# Side-chain changes in a minibinder against an archaeal sulfur carrier protein

Target, the sulfur carrier subunit of an archaeal molybdopterin synthase: MLVVFRAYGPVRDAVGAKTVERELPPDATLEDLLAELLAEHPDLADLLYADGDLGDAVSLTVDGVSVSRLDGLETTLSPGDEVRAAPPIHGG

Starting design, a 74-residue minibinder: SPEEGLSPRERRKLRRKQRREARRKAMFPINVAKIRAAGFSEETIEKYARLDKKLGSATNKIPLDKVVAMALAQ

A model of the two together, with the target as the first chain:
């Protein structure tokens, strides 16, 4: 299945592009997508992860829904899903 | 009990996190043994250990040779 990763701010700098497409197996999770991106872009490790889980430095959404309101790293992806990684909207 | 006072949704999230951590802990010594057997230094193993702690279960979704390369790039 094809999913789209949209990168903003420091994540965009680490990836070198605003939009990255990935072909994933059926029933792939958010963790599966991020693992592929990490293998290609190691600088994402400090941006996305802290202490074995998603950190707070970057806001992640799947089709506009925060992953914290979904199943986090175990969120199952669907064909055509857009995963966005952006700085938190609220400064403070 | 760490589940006490949590909603059903929060309990499911905690159990998933616990299962991910258990898998990571089980795989860590196996991966270290493979890295050492491949001839890497103890310094490289320390870098791998730091990356494994940061990434958690994600380290087990990336081929081990790539995780070692990521650790060396730190």
């Amino acid at each position: 299945m094809l999913v789209v990763f949209r990168a903003y701010g420091p994540v965009r700098d680490a990836v070198g592009a605003k939009t990255v497409e990935r072909e994933l197996p059926p029933d792939a999770t958010l963790e599966d997508l991020l693992a592929e991106l990490l293998a290609e872009h190691p600088d994402l490790a400090d941006l996305l992860y802290a202490d074995g889980d998603l950190g707070d430095a970057v806001s992640l959404t799947v089709d506009g829904v925060s992953v914290s309101r979904l199943d986090g790293l175990e969120t199952t992806l669907s064909p055509g899903d857009e995963v966005r990684a952006a700085p938190p909207i609220h400064g403070g | 009990s760490p589940e006490e006072g949590l909603s059903p949704r929060e309990r499911r999230k905690l159990r998933r996190k616990q299962r991910r951590e258990a898998r990571r802990k089980a795989m860590f010594p196996i991966n270290v043994a493979k890295i050492r057997a491949a001839g890497f230094s103890e310094e490289t193993i320390e870098k791998y250990a730091r990356l494994d702690k940061k990434l958690g279960s994600a380290t087990n979704k990336i081929p081990l040779d790539k995780v070692v390369a990521m650790a060396l790039a730190q």

The target site combines a hydrophobic patch (Ala35, Leu38, Ala39, Pro42, Ala45 and Tyr49) with acidic residues (Glu31, Asp32, Asp46, Asp53, Asp71 and Glu74). Binder Leu55, Ala58, Ile62 and Met70 meet the patch, while arginines and lysines form salt bridges to the acids. The backbones of binder Lys53 and Lys54 hydrogen-bond to that of target Gly52.

All structures are modeled, and each binding outcome is predicted from them rather than measured. Every variant is made from the best design so far, called the working design, and compared with it.

## 1. Ala58Val

Binder Ala58, in helix 3, rests against target Tyr49 and makes a backbone hydrogen bond to target Glu31. What Ala58Val does to predicted binding is strengthen it, and the change is carried forward. Valine keeps those contacts and also packs against target Glu31, Ala35 and Leu38, probably filling space that alanine leaves empty. Elsewhere, binder Lys13 gains a hydrogen bond to the target Ser68 backbone, and binder Lys61 a salt bridge to target Glu31.

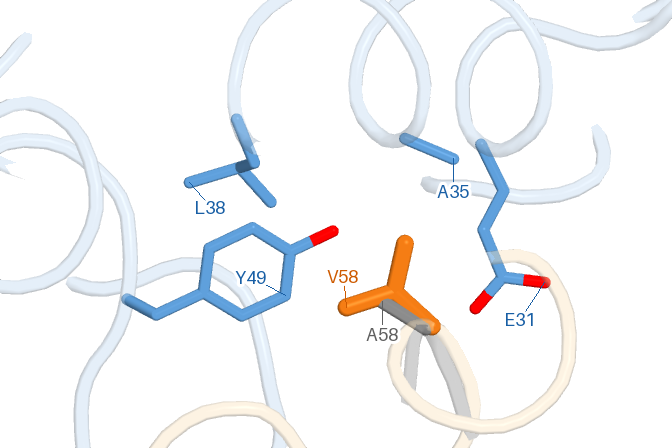
Ala58Val, with the old side chain in gray, the new in orange, and target Glu31, Ala35, Leu38 and Tyr49 in blue. The close-ups each come from a single predicted structure, whose polar contacts are dashed; the text follows the consensus of the predictions, so the two can differ.

## 2. Arg9Phe, Lys17Arg, Lys61Phe

In binder helix 1, Arg9 contacts target Arg69 and Leu70 and pairs with Asp71, while Lys17 grazes target Asp53. Binder Lys61, in helix 3, pairs with target Glu31 and Asp32. What these changes produce is much weaker predicted binding. No reliable complex emerges, plausibly because phenylalanine cannot replace the salt bridges at either position.

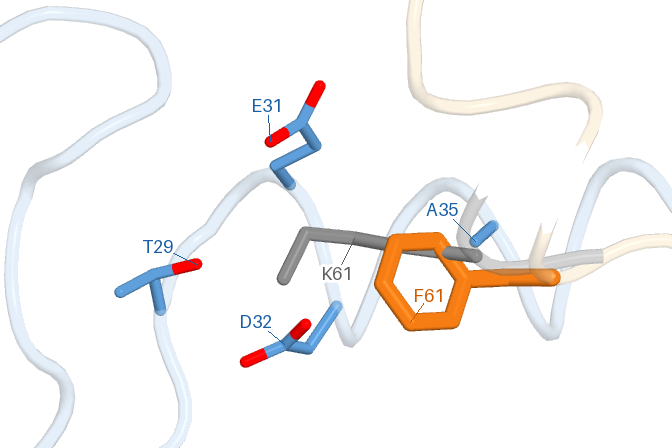
Lys61Phe beside target Glu31, Asp32 and Ala35.

## 3. Arg20Phe, Lys61Arg

Binder Arg20, in helix 1, forms salt bridges with target Asp53 and Glu74, as Lys61 does with target Glu31 and Asp32. For this variant, predicted affinity declines sharply, leaving the binder's placement uncertain. Since Lys61Arg preserves charge, losing Arg20 is the likelier cause, though neither change is isolated.

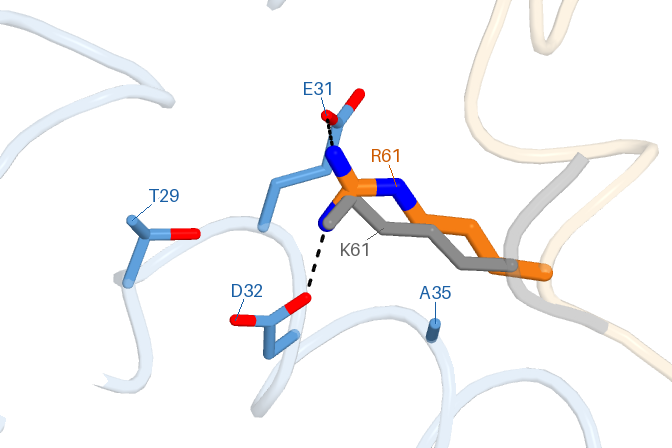
Lys61Arg beside target Glu31, Asp32 and Ala35.

## 4. Lys13Ile, Leu55Lys

Binder Lys13, in helix 1, hydrogen-bonds to the target Ser68 backbone. Leu55, in helix 2, lies against target Leu38, Ala45 and Tyr49. The pair is worth a look, because it greatly impairs predicted binding. No dependable arrangement is found, and the cost of burying a charge on the hydrophobic patch may be responsible.

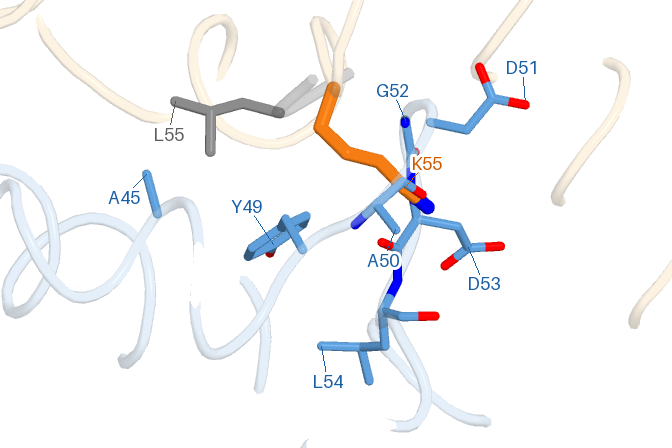
Leu55Lys overlaid on the earlier pose, near target Ala45 and Tyr49.

## 5. Arg9Trp, Lys61Asn, Ile62Leu

Binder Arg9 and Lys61 pair with target acids, and Ile62, in the loop after helix 3, touches target Ala35 and Leu38. What these changes do to modeled binding is weaken it severely. The new contacts cannot be assigned, but removing positive charges probably matters more than exchanging similar hydrophobic residues.

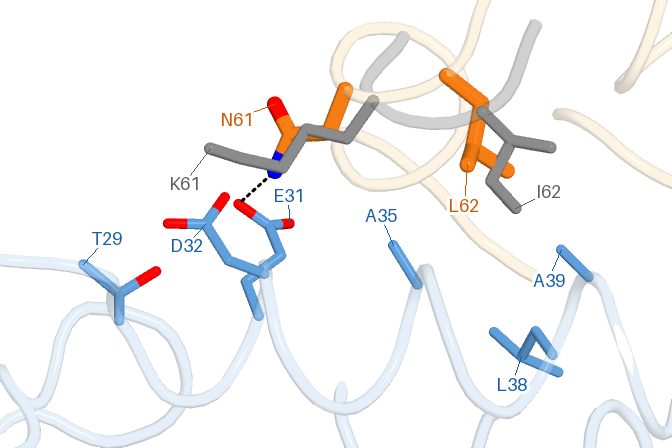
Lys61Asn and Ile62Leu with target Glu31, Asp32, Ala35 and Leu38.

## 6. Ala26Arg, Gly56Pro, Val58Lys

Binder Ala26, in helix 1, has no lasting target contact, loop residue Gly56 brushes target Gly52, and Val58 sits on the hydrophobic patch. The predicted result is far weaker binding, with no settled complex. Lysine may be too long and polar for the valine's place, and proline may distort the loop.

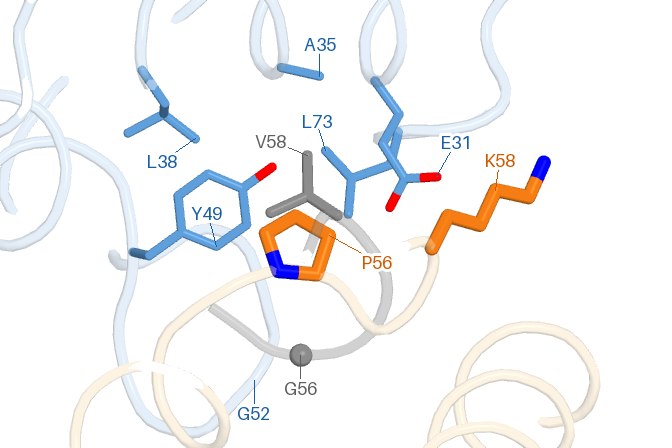
Val58Lys and Gly56Pro overlaid on the earlier pose, with target Glu31, Leu38, Tyr49 and Gly52.

## 7. Phe28Leu, Asp65Glu

Neither binder Phe28 (helix 1) nor Asp65 (helix 4) consistently touches the target. For this variant, predicted affinity improves, and both changes join the working design. The new residues also lack stable target contacts, and binder Lys61 loses its salt bridge to target Glu31. The contacts do not explain the gain.

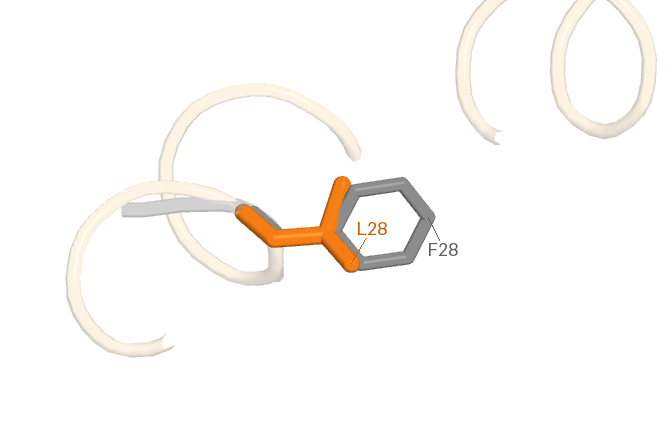
Phe28Leu, with no target residue near enough to draw.

## 8. Pro8Lys, Leu51Phe

Binder Pro8, in helix 1, has no regular target partner, while Leu51, in helix 2, just reaches target Ala45. The pair merits a look, because it scarcely moves predicted binding, and it is not retained. Phe51 packs against target Ala45, and binder Lys66 hydrogen-bonds to the target Ala39 backbone. Losses may offset this: binder Arg9 gives up its hydrogen bond to target Leu70, and Ile62 its packing with target Leu38.

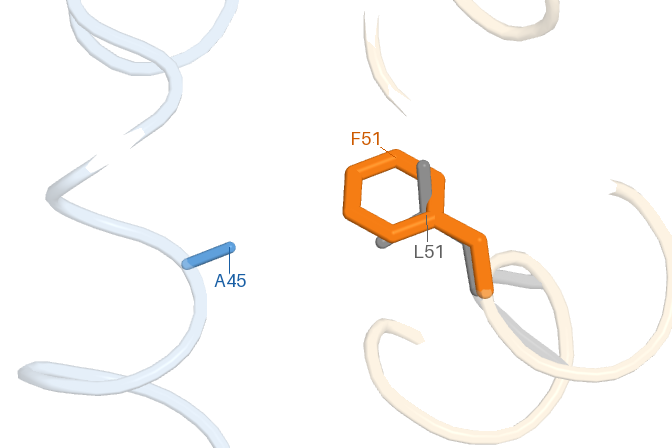
Leu51Phe beside target Ala45.

## 9. Arg12Lys, Ala38Ser, Asp52Gln

Binder Arg12 and Ala38 (helix 1) and Asp52 (helix 2) make no persistent target contacts. What these changes do to predicted binding is strengthen it, and all are carried forward. Lys12 only grazes target Asp71. Binder Lys66 gains a hydrogen bond to the target Ala39 backbone, while Arg9 loses its bond to target Leu70. These shifts explain little, though removing a negative charge may suit the acidic site.

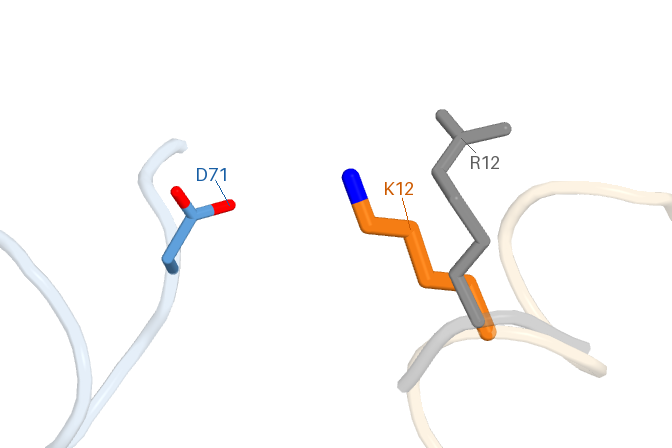
Arg12Lys beside target Asp71.

## 10. Lys54Thr, Ser57Asn, Ile62Thr

Binder Lys54, in helix 2, pairs with target Asp46. Ser57, in helix 3, hydrogen-bonds to target Glu31, and Ile62 covers target Ala35 and Leu38. What this set produces is much weaker computed binding, without a trustworthy placement. It may disturb charge pairing, hydrogen bonding and nonpolar packing together.

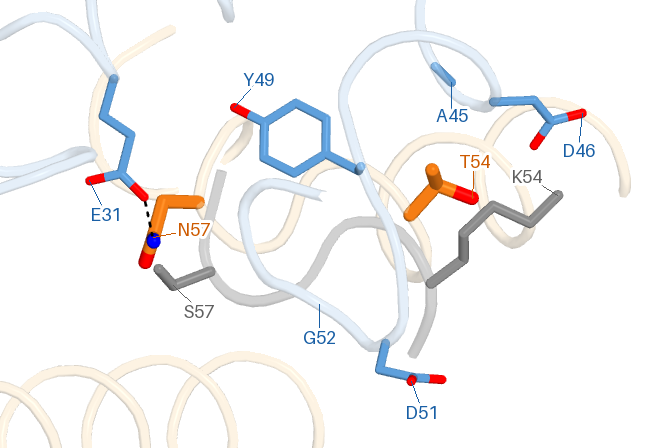
Lys54Thr and Ser57Asn with target Glu31, Asp46 and Gly52.

## 11. Phe40Gly, Ala69Glu

Binder Phe40, in a loop, and Ala69, in helix 4, have no sustained target contact. For this variant, predicted affinity holds about steady, and the working design is unchanged. Binder Arg20 adds packing against target Glu74, but neither new residue engages the target, which may explain the tolerance.

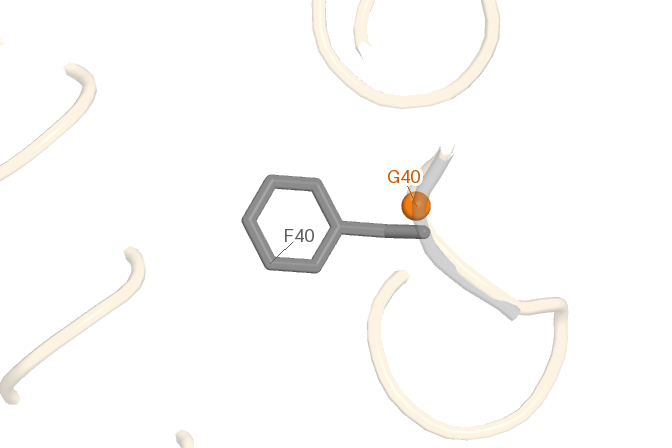
Phe40Gly, with no target residue near enough to draw.

## 12. Lys54Asn, Leu55Ile

Binder Lys54 pairs with target Asp46, and Leu55 now rests on target Ala45 and Tyr49. The variant is worth a look, because it impairs predicted binding. Asn54 keeps the backbone link to target Gly52 but offers target Asp46 a hydrogen bond in place of the salt bridge. Ile55 retains leucine's partners, while binder Ile62 loses target Leu38. Either the lost charge or the lost packing could be responsible.

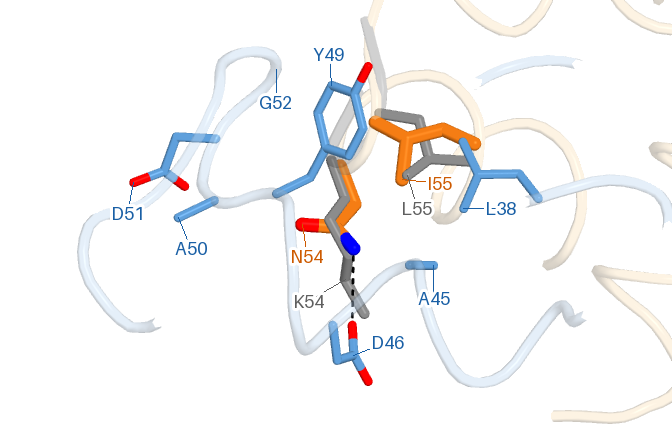
Lys54Asn and Leu55Ile with target Ala45, Asp46, Tyr49 and Gly52.

## 13. Arg16Lys, Lys53Gly, Lys61Gly

Binder Arg16, in helix 1, forms salt bridges with target Asp71 and Glu74. Lys53, in helix 2, bonds through its backbone to target Gly52, and Lys61 pairs with target Asp32. The effect on predicted binding is to weaken it greatly. Lys16 retains only packing against target Glu74, Gly53 keeps the backbone bond, and Gly61 hardly reaches target Ala35. The lost salt bridges apparently outweigh new contacts from binder Arg9 and Lys13 around target Leu70 and Asp71.

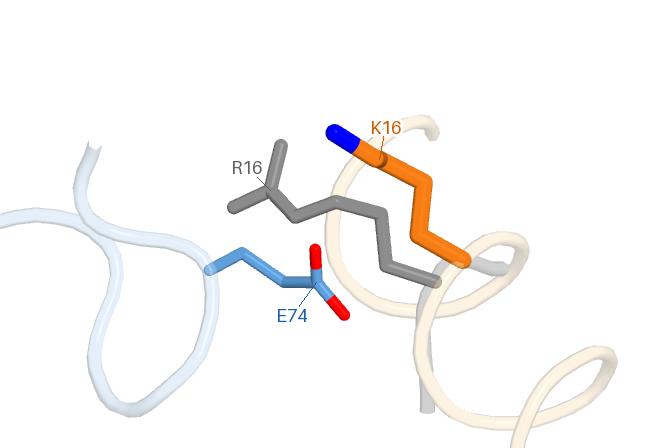
Arg16Lys near target Glu74, with the old binder overlaid on the new pose.

## 14. Val58Lys, Met70Leu

Binder Val58 contacts target Glu31, Ala35, Leu38 and Tyr49, while Met70, in helix 4, meets target Leu38 and Pro42. What the pair produces is far weaker predicted binding, with no well-defined complex. Val58Lys also occurs in variant 6, which suggests that charge is poorly tolerated here, although it is never changed alone.

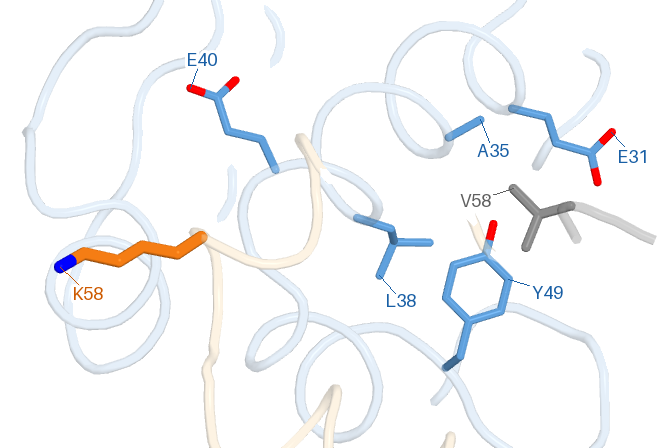
Val58Lys overlaid on the earlier pose, with target Glu31, Ala35, Leu38 and Tyr49.

## 15. Arg9Glu, Lys54Glu, Lys66Met

Binder Arg9 and Lys66 (helix 4) hydrogen-bond to the backbones of target Arg69 and Ala39, respectively, and Lys54 pairs with target Asp46. For this variant, expected affinity declines steeply, and the binder cannot be placed reliably. The acidic surface probably repels the new glutamates.

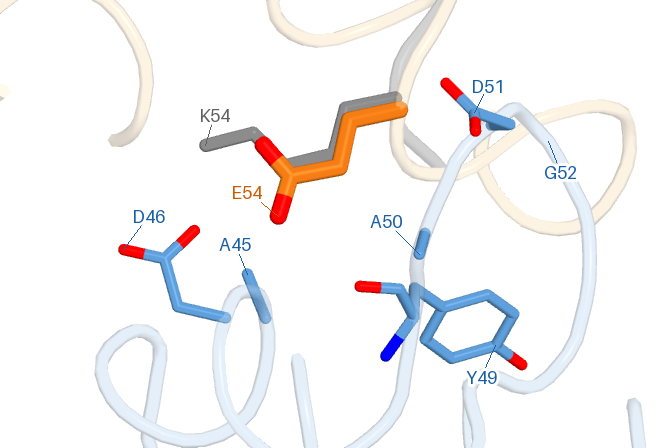
Lys54Glu with target Asp46, Tyr49 and Asp51.

## 16. Gly56Ser, Val58His

Binder Gly56 lightly touches target Gly52, and Val58 occupies the hydrophobic patch. The pair deserves a look, because it severely impairs modeled binding. Its contacts are unresolved, but histidine may be too bulky and polar, and the loop may need glycine's flexibility.

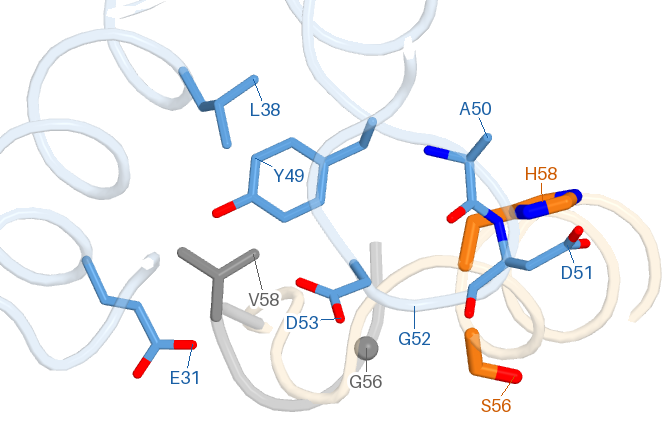
Val58His and Gly56Ser overlaid on the earlier pose, with target Glu31, Leu38, Tyr49 and Gly52.

## 17. Val58Phe

This change affects only binder Val58, which lies among target Glu31, Ala35, Leu38 and Tyr49. What Val58Phe does to predicted binding is weaken it drastically, leaving no convincing complex. Because phenylalanine is also hydrophobic, its size or shape is the likely problem.

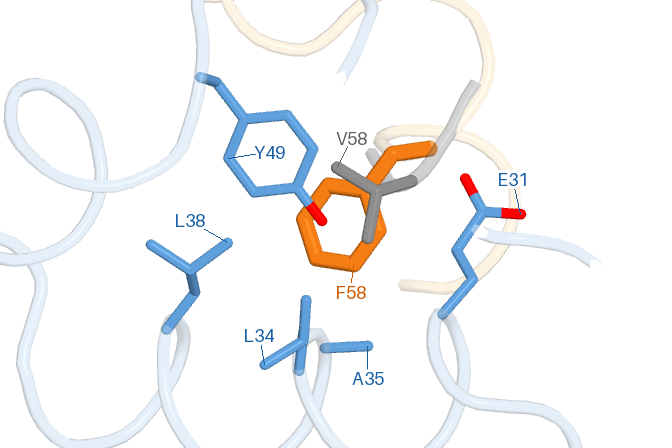
Val58Phe with target Glu31, Leu34, Ala35, Leu38 and Tyr49.

## Final design and target preferences

The best design is variant 9, which carries Arg12Lys, Phe28Leu, Ala38Ser, Asp52Gln, Ala58Val and Asp65Glu. It is predicted to bind far better than the starting design, and its interface is modeled with confidence.

Final sequence: SPEEGLSPRERKKLRRKQRREARRKAMLPINVAKIRASGFSEETIEKYARLQKKLGSVTNKIPLEKVVAMALAQ

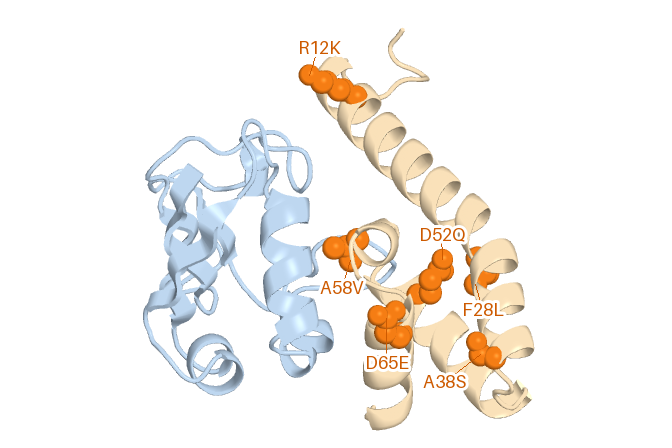
The final complex, with the target in pale blue, the binder in pale orange and side chains that differ from the start as orange spheres.

The predictions favor a compact hydrophobic center. The clearest evidence is at binder position 58, where valine outperforms both alanine and phenylalanine in single changes. Binder Leu55, Ile62 and Met70 cover the rest of the patch. Nearby, binder Ser57 and Lys66 hydrogen-bond to target Glu31 and Ala39, and the binder backbone at positions 53 and 54 holds target Gly52.

Around this center, the predictions favor positive side chains: binder Lys54 for target Asp46, Lys61 for target Asp32, and Arg16, Arg20 and Arg23 for the target's Asp53, Asp71 and Glu74 cluster. The evidence here comes from modeled contacts and combined changes, so individual contributions remain uncertain. Changes outside the interface can also help, for reasons the contacts leave open. The predictions disfavor bulky or polar residues at position 58, charge on the hydrophobic patch, and removal or reversal of the positive charges facing the target's acids.